A proline in a surface loop, with aspartates close by on either side, marks the site considered here on the molybdopterin synthase sulfur carrier subunit from Bacteroidota. The binder is a nanobody. All structures and binding changes described here are computed predictions, not laboratory observations.

The target: MPTLIIPTPLRKFTDSQGTFSAPADTVKSLLASLAEAHPGLKPHLFEDSGALRSFIRVYVGDEDIHALQGEDTPLDGRDDVSIIPAIAGGVGRSIL

The starting nanobody: EVQLVESGGGLVQAGGSLRLSCVASGITISGHLMAWYRQPPGNERDWVATISDERTNYADSVKGRFTVSRDNAKNTLYLQMNSLEPEDTATYYCWDRKTKIWGQGTLVTVSS

Computed backbone of the complex, before any changes:
Amino acid sequence: MPTLIIPTPLRKFTDSQGTFSAPADTVKSLLASLAEAHPGLKPHLFEDSGALRSFIRVYVGDEDIHALQGEDTPLDGRDDVSIIPAIAGGVGRSIL
Amino acid sequence: EVQLVESGGGLVQAGGSLRLSCVASGITISGHLMAWYRQPPGNERDWVATISDERTNYADSVKGRFTVSRDNAKNTLYLQMNSLEPEDTATYYCWDRKTKIWGQGTLVTVSS
């Protein structure tokens, strides 16, 4: 199962869990599974349209999914997927 | 030079079958995560199927009808398409995640 790495500012919505793993075939399905397991994350990750918010960056390993196939990027069972919110002023980074 | 070349597309009647091939040159595809995408006329490119050494995965719209496979000795990726429907009409592309290289595509037309 691919593993999603939860950034520190969002862990208050995941019962303080730093990772999430689920059966997923694409980045889209992994993010959907996360939002289903932790519904409080939905407004922080997704716009009302269902699109990923523009300040959210997602990486598969070291590659931004914009350099791959976006949310349709296919995943392997050993992939690490990172959510990186863009945080003005560095406040979220300093909490780490 | 690295290339992916698709073939096997054509005109087929609904309910029919086709087998697409994607021949790789300049790289060895063993161990790569590779995928099939399709672009219906006038629409965006959609994910269809993925193959890696661990598993295969399919879009819901093709599960049970399409099978992705590969022959590492021939450096070739395949897509077996059964029970074809008019909605499967598209240009089909193979893609290699490691190199980010696309094939040129092969057109599949499914007539009613």
């Amino acid at each position: 199962m691919p593993t999603l790495i939860i950034p520190t500012p969002l862990r208050k919505f995941t019962d303080s869990q730093g990772t999430f793993s689920a059966p997923a075939d694409t980045v889209k399905s992994l993010l959907a599974s996360l939002a289903e397991a932790h519904p409080g994350l939905k407004p922080h990750l997704f716009e009302d349209s269902g699109a990923l918010r523009s300040f959210i960056r997602v990486y598969v390993g070291d590659e931004d999914i914009h350099a791959l196939q976006g949310e349709d990027t296919p995943l392997d069972g050993r992939d690490d997927v990172s959510i990186i919110p863009a945080i003005a002023g560095g406040v979220g980074r300093s909490i780490l | 030079e690295v290339q992916l070349v698709e073939s096997g597309g054509g005109l087929v009647q609904a309910g029919g079958s086709l087998r697409l091939s994607c021949v790789a040159s300049g790289i060895t595809i063993s161990g790569h995560l590779m995928a099939w995408y399709r672009q219906p006329p006038g629409n965006e490119r959609d994910w269809v199927a993925t193959i890696s050494d661990e598993r295969t995965n399919y879009a819901d719209s093709v599960k049970g009808r399409f099978t992705v496979s590969r022959d590492n000795a021939k450096n070739t990726l395949y897509l077996q398409m059964n029970s074809l429907e008019p909605e499967d009409t598209a240009t089909y592309y193979c893609w290699d995640r490691k190199t980010k290289i696309w094939g040129q595509g092969t057109l599949v037309t499914v007539s009613s």

Numbering runs sequentially along each chain, rather than by an antibody scheme. The proline is the target's P74, and the nanobody meets its loop with CDR1 (L33), CDR2 (positions 50 to 58) and CDR3 (W95 to K100). Each round changes the best design so far, called the reference.

The first round makes two changes: T to N at position 50 and R to K at position 97. The binder's T50 rests on target P74, while its R97 hydrogen-bonds to the P74 backbone and forms a salt bridge with target D79. If built, would this variant outbind the reference? Probably not; it is predicted to fall short. No reliable bound structure emerges. Lysine keeps the charge but may not bridge both partners as arginine does, though either change could be responsible.

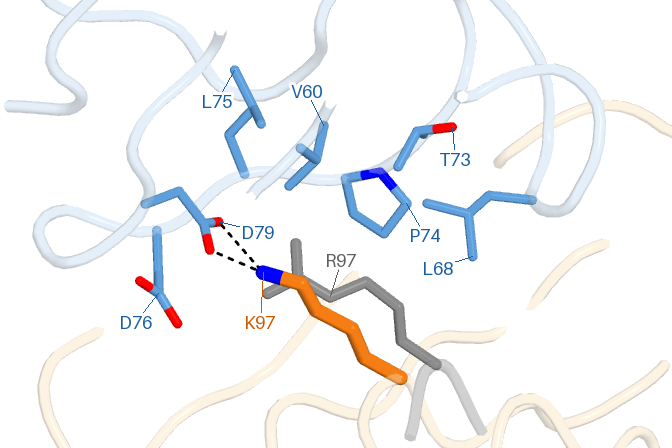
R to K at position 97 near target P74 and D79, with the old side chain gray, the new one orange and target residues blue. Dashes in these pictures mark polar contacts in a single prediction; a bond that most other predictions lack is treated as absent in the text.

Is the effect on affinity of T to E at position 50, against target P74, positive, negative or null? Strongly negative, by prediction, with no dependable pose. A longer, charged side chain probably suits neither the nonpolar proline ring nor its acidic surroundings.

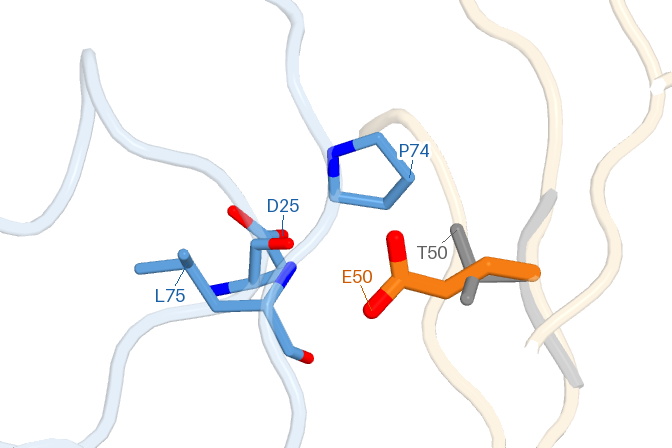
T to E at position 50, overlaid on the reference pose near target D25 and P74.

Binder R55 hydrogen-bonds to the backbone of target A24 and L75. With R to I at position 55 and R to Y at position 97, the partner of target D79, which binds more strongly, variant or reference? The reference, by a wide predicted margin. The variant cannot be placed confidently. Neither replacement can pair with an aspartate by charge, but their effects cannot be separated.

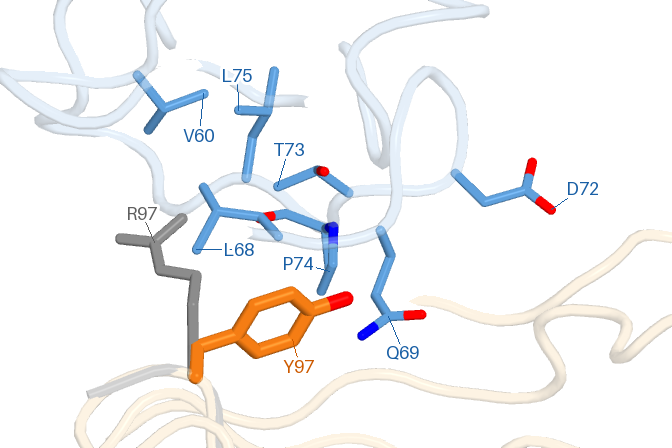
R to Y at position 97, overlaid on the reference pose near target L68 and P74.

How does affinity respond to T to A at position 50 with R to Q at position 97, where both old residues touch target P74? It is predicted to drop sharply, and the binding geometry is uncertain. Alanine lacks the hydroxyl and glutamine lacks the charge; either loss might matter.

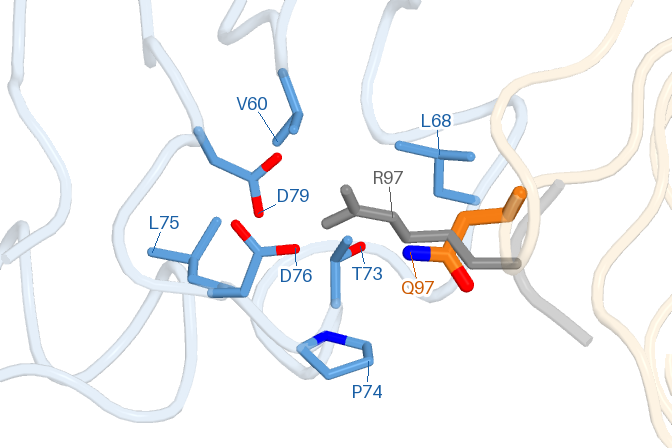
R to Q at position 97, near target P74 and D79.

Next come R to E at position 55, which bonds to the backbone of target A24 and L75, and Y to D at position 58, which only grazes target D25. Would they make the binder better? Probably, yes: predicted binding improves, and this becomes the reference.

Binder E55 now lies against target D76, while D58 remains peripheral. Binder S52 also settles against D76, and binder E54 loses both its close approach to that like charge and its hydrogen bond to the target's G77 backbone. Adding acids near an acidic loop is an unexpected way to gain, but a CDR2 rearrangement that relieves repulsion could explain it. Neither change is tested alone.

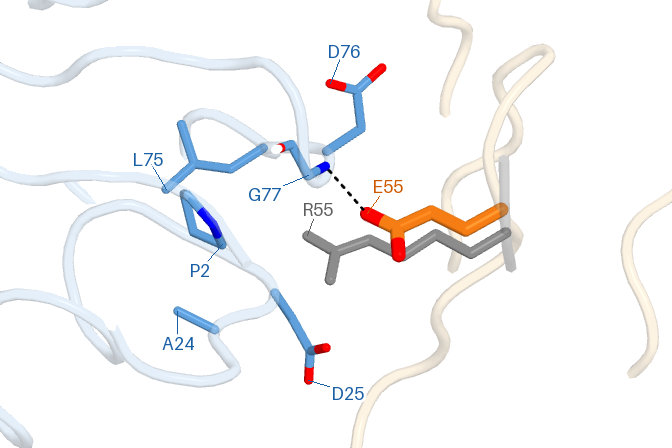
R to E at position 55, near target A24, L75, D76 and G77.

Binder S52 hydrogen-bonds to target D76, and binder W95 covers target L68, Q69 and P74. Would S to H at position 52 with W to L at position 95 give a stronger or a weaker candidate? Much weaker, the prediction suggests, with no trustworthy pose. Histidine may crowd the serine's space, while leucine offers less surface than tryptophan.

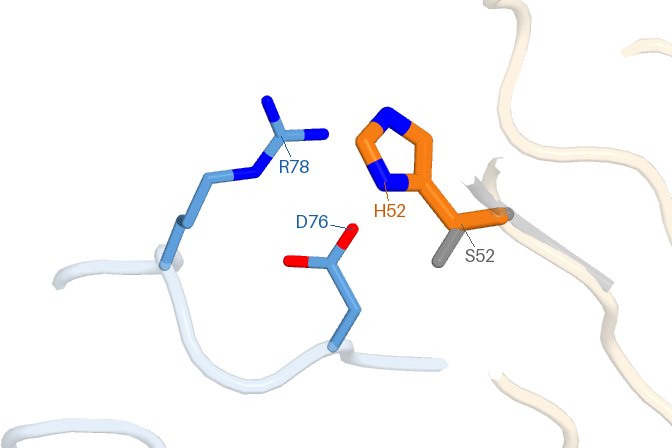
S to H at position 52, overlaid on the reference pose near target D76 and R78.

Binder E54 forms a salt bridge with target R78, as binder R97 does with target D79. Would a variant with E to R at position 54 and R to Y at position 97 beat the reference? Probably not; its predicted binding falls far short. No convincing complex forms, plausibly because both charge pairs are removed and one arginine would face another.

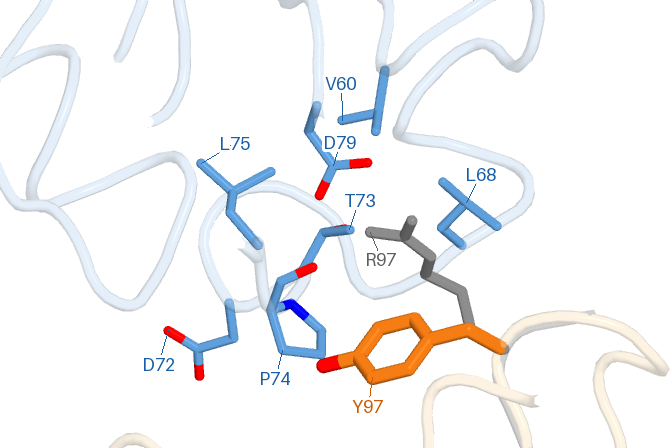
R to Y at position 97, overlaid on the reference pose near target P74 and D79.

Binder K100 pairs with target E63 and lies along target L68. Is the effect of K to Y at position 100 positive, negative or null? The computed effect is strongly negative, and the pose becomes unreliable. Lysine probably fits because it has both a greasy stem for the leucine and a charged tip for the glutamate. Tyrosine can imitate only the stem.

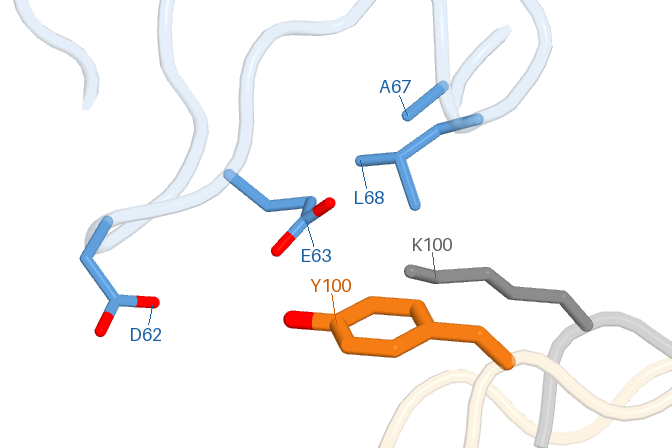
K to Y at position 100, near target E63 and L68.

Consider E to R at position 55, beside target D76, with K to I at position 100, the partner of target E63. Which ranks higher for binding, variant or reference? The reference is predicted to bind far more strongly, and the variant has no clear placement. The starting design accommodates R55, so losing the lysine's charge is the likelier cause.

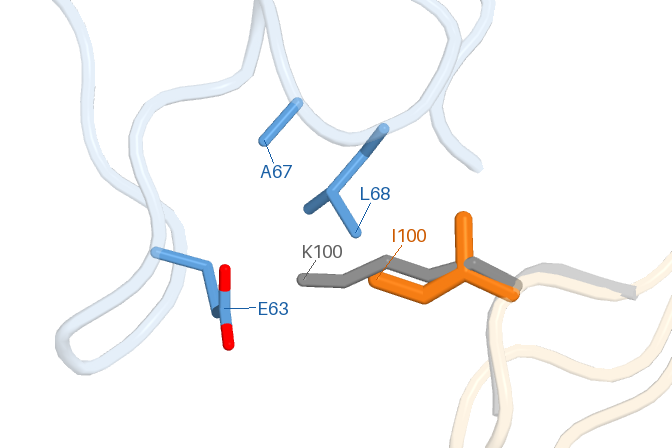
K to I at position 100, overlaid on the reference pose near target E63 and L68.

Binder L33 sits against target P74, L75 and D76. What happens to affinity with L to G at position 33 and E to S at position 54, the partner of target R78? Predicted affinity decreases steeply, without a settled pose. Glycine presumably leaves a gap over the loop, and serine cannot replace the salt bridge.

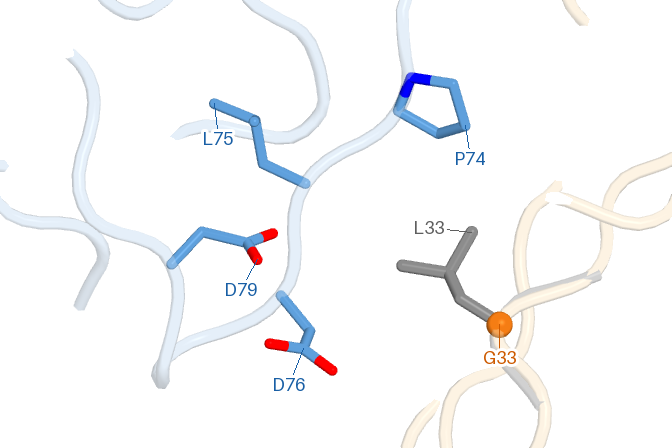
L to G at position 33, overlaid on the reference pose near target P74, L75 and D76.

Would E to P at position 55, next to target D76, and R to M at position 97, which holds target P74 and D79, make the binder better? Probably not; it looks far worse in prediction, and its orientation is unresolved. Proline may distort CDR2, while methionine has length without arginine's charge or hydrogen-bond donors.

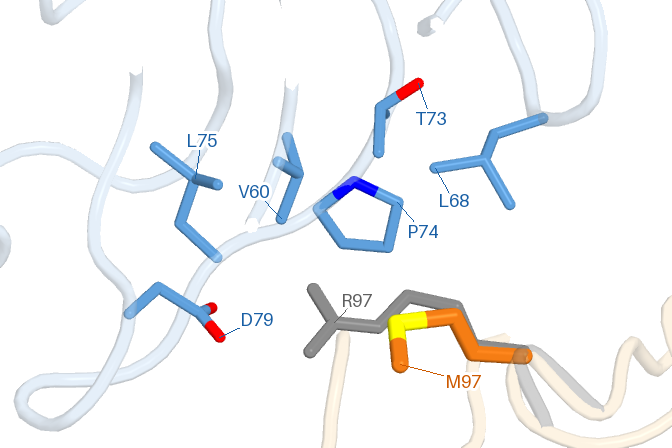
R to M at position 97, overlaid on the reference pose near target P74 and D79.

Take S to D at position 52, which bonds to target D76, with K to N at position 100, which pairs with target E63. Is this a stronger or a weaker candidate? Far weaker in the model, which finds no firm pose. One change sets acid against acid and the other removes a charge pair, so either could hurt.

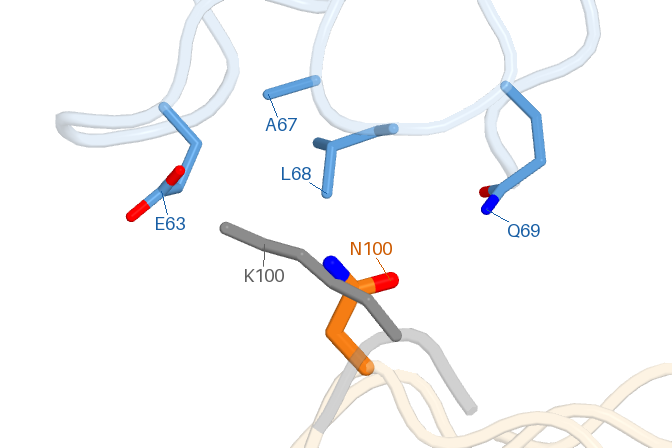
K to N at position 100, near target E63 and L68.

Binder T50 and R97 both touch target P74. If built, would a variant with T to I at position 50 and R to F at position 97 outbind the reference? Probably not; it is expected to fall well short. No credible complex appears. Nonpolar groups may seem apt beside proline, but phenylalanine cannot satisfy the target's backbone oxygen or D79.

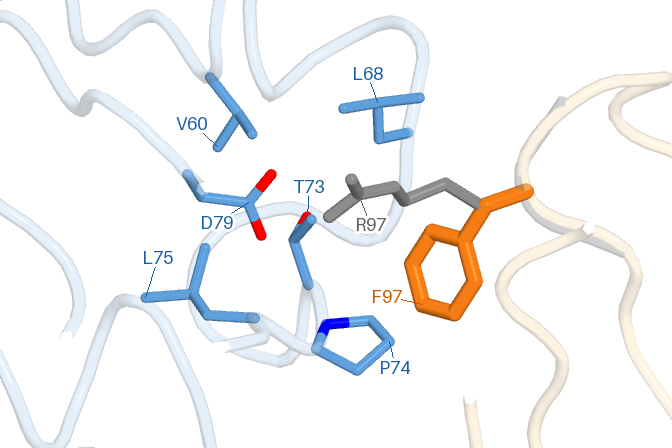
R to F at position 97, overlaid on the reference pose near target P74 and D79.

Is W to L at position 95 alone, over target L68, Q69 and P74, positive, negative or null for affinity? Strongly negative, as predicted, with no secure pose. Hydrophobicity alone seems insufficient: the broad indole ring probably spans the target's short helix and proline in a way leucine cannot.

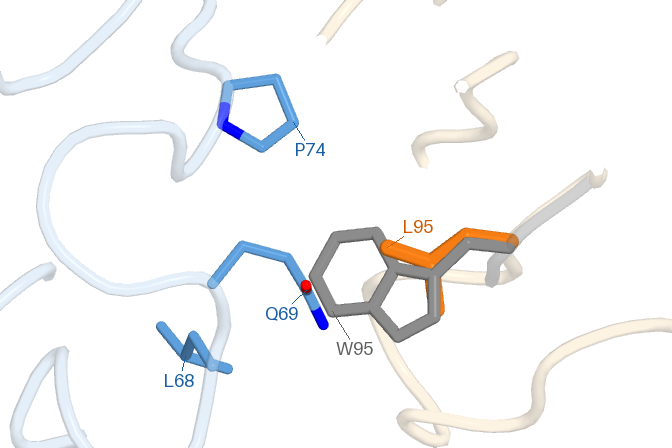
W to L at position 95, overlaid on the reference pose near target L68, Q69 and P74.

Binder N57 rests against target D25. With N to H at position 57, which binds more strongly, variant or reference? The variant is predicted to be stronger and becomes the reference. H57 keeps the contact and adds a hydrogen bond to D25, probably because its ring places a donor within better reach of the carboxylate.

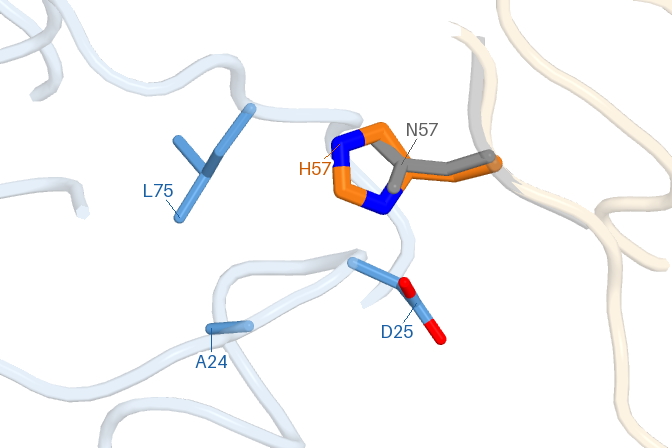
N to H at position 57, near target A24, D25 and L75.

Binder S52 bonds to target D76, and binder E54 to target R78. How does affinity respond to S to L at position 52 with E to Q at position 54? It is predicted to decrease greatly. L52 touches D76 without a hydrogen bond, and Q54 finds no lasting partner. Binder L33 also loses target L75 and D76, and binder E55 loses D76, suggesting that the loop slips away once these polar links are gone.

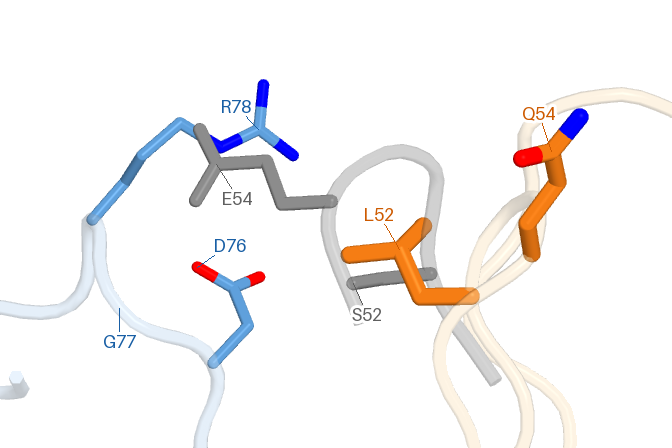
S to L at position 52 and E to Q at position 54, near target D76, G77 and R78.

Would L to N at position 33 and T to Y at position 50, both in contact with target P74, make the binder better? Probably not; predicted binding is far worse, and no pose can be trusted. Asparagine may cover the loop poorly, and tyrosine may be too bulky.

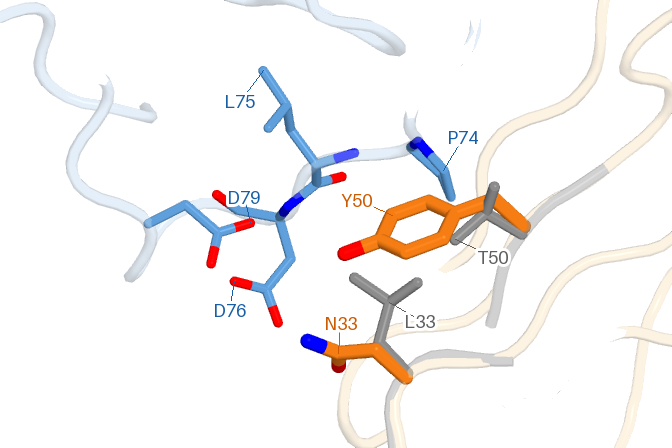
L to N at position 33 and T to Y at position 50, overlaid on the reference pose near target P74, L75 and D76.

Would S to D at position 52 alone, at the hydrogen bond to target D76, give a stronger or a weaker candidate? Much weaker, according to the prediction, with the pose again in doubt. Replacing a hydroxyl donor with a carboxylate likely turns attraction into repulsion.

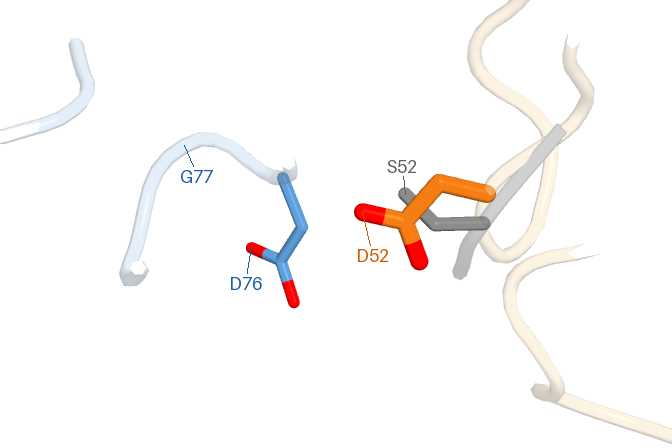
S to D at position 52, near target D76 and G77.

Binder T50 rests on target P74, and binder D58 just brushes target D25. Would T to S at position 50 with D to Y at position 58 beat the reference? Most likely, yes; predicted binding improves, and both changes are kept. The contacts stay the same, so they do not explain the gain. Serine may fit more comfortably while retaining the hydroxyl, or removing an acid near D25 may help.

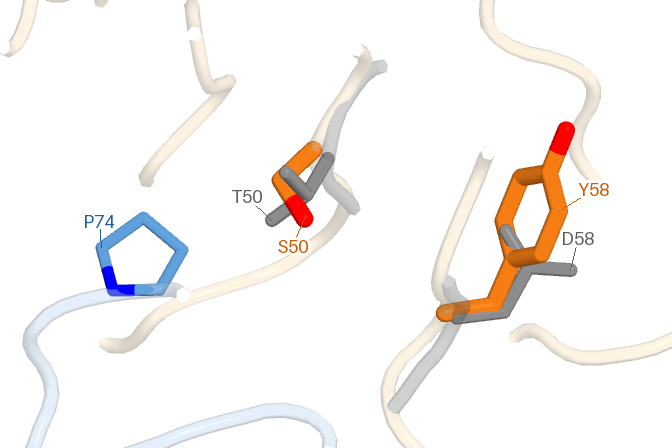
T to S at position 50 and D to Y at position 58, with target P74.

This variant is the best overall, predicted to bind far better than the start, though confidence in its interface is only moderate. It carries S50, E55 and H57, with the original Y58 restored.

The final nanobody: EVQLVESGGGLVQAGGSLRLSCVASGITISGHLMAWYRQPPGNERDWVASISDEETHYADSVKGRFTVSRDNAKNTLYLQMNSLEPEDTATYYCWDRKTKIWGQGTLVTVSS

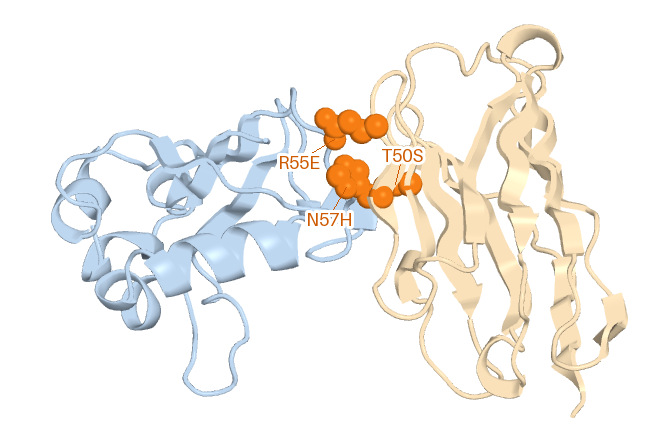
The final complex, with the target pale blue, the binder pale orange and side chains that differ from the start as orange spheres.

The predictions favor a binder that covers the target's P74 and meets the surrounding charges precisely. W95 supplies a broad aromatic surface, L33 a nonpolar one, and position 50 does best with a small hydroxyl side chain. Around them, binder K100 pairs with target E63, R97 with D79 and E54 with R78, while binder S52 and H57 hydrogen-bond to target D76 and D25. The support is most direct at positions 52, 57, 95 and 100, each changed alone; R97, E54 and L33 are only tested alongside other changes.

In the final model, binder E55 lies against target D76 and bonds to the G77 backbone. The untested framework residues Y37, W47 and W102 extend the interface over target D25, T26, Q69 and D72. The predictions argue against acids at binder positions 50 and 52, a smaller side chain at 95, and trading the salt-bridging residues for neutral ones.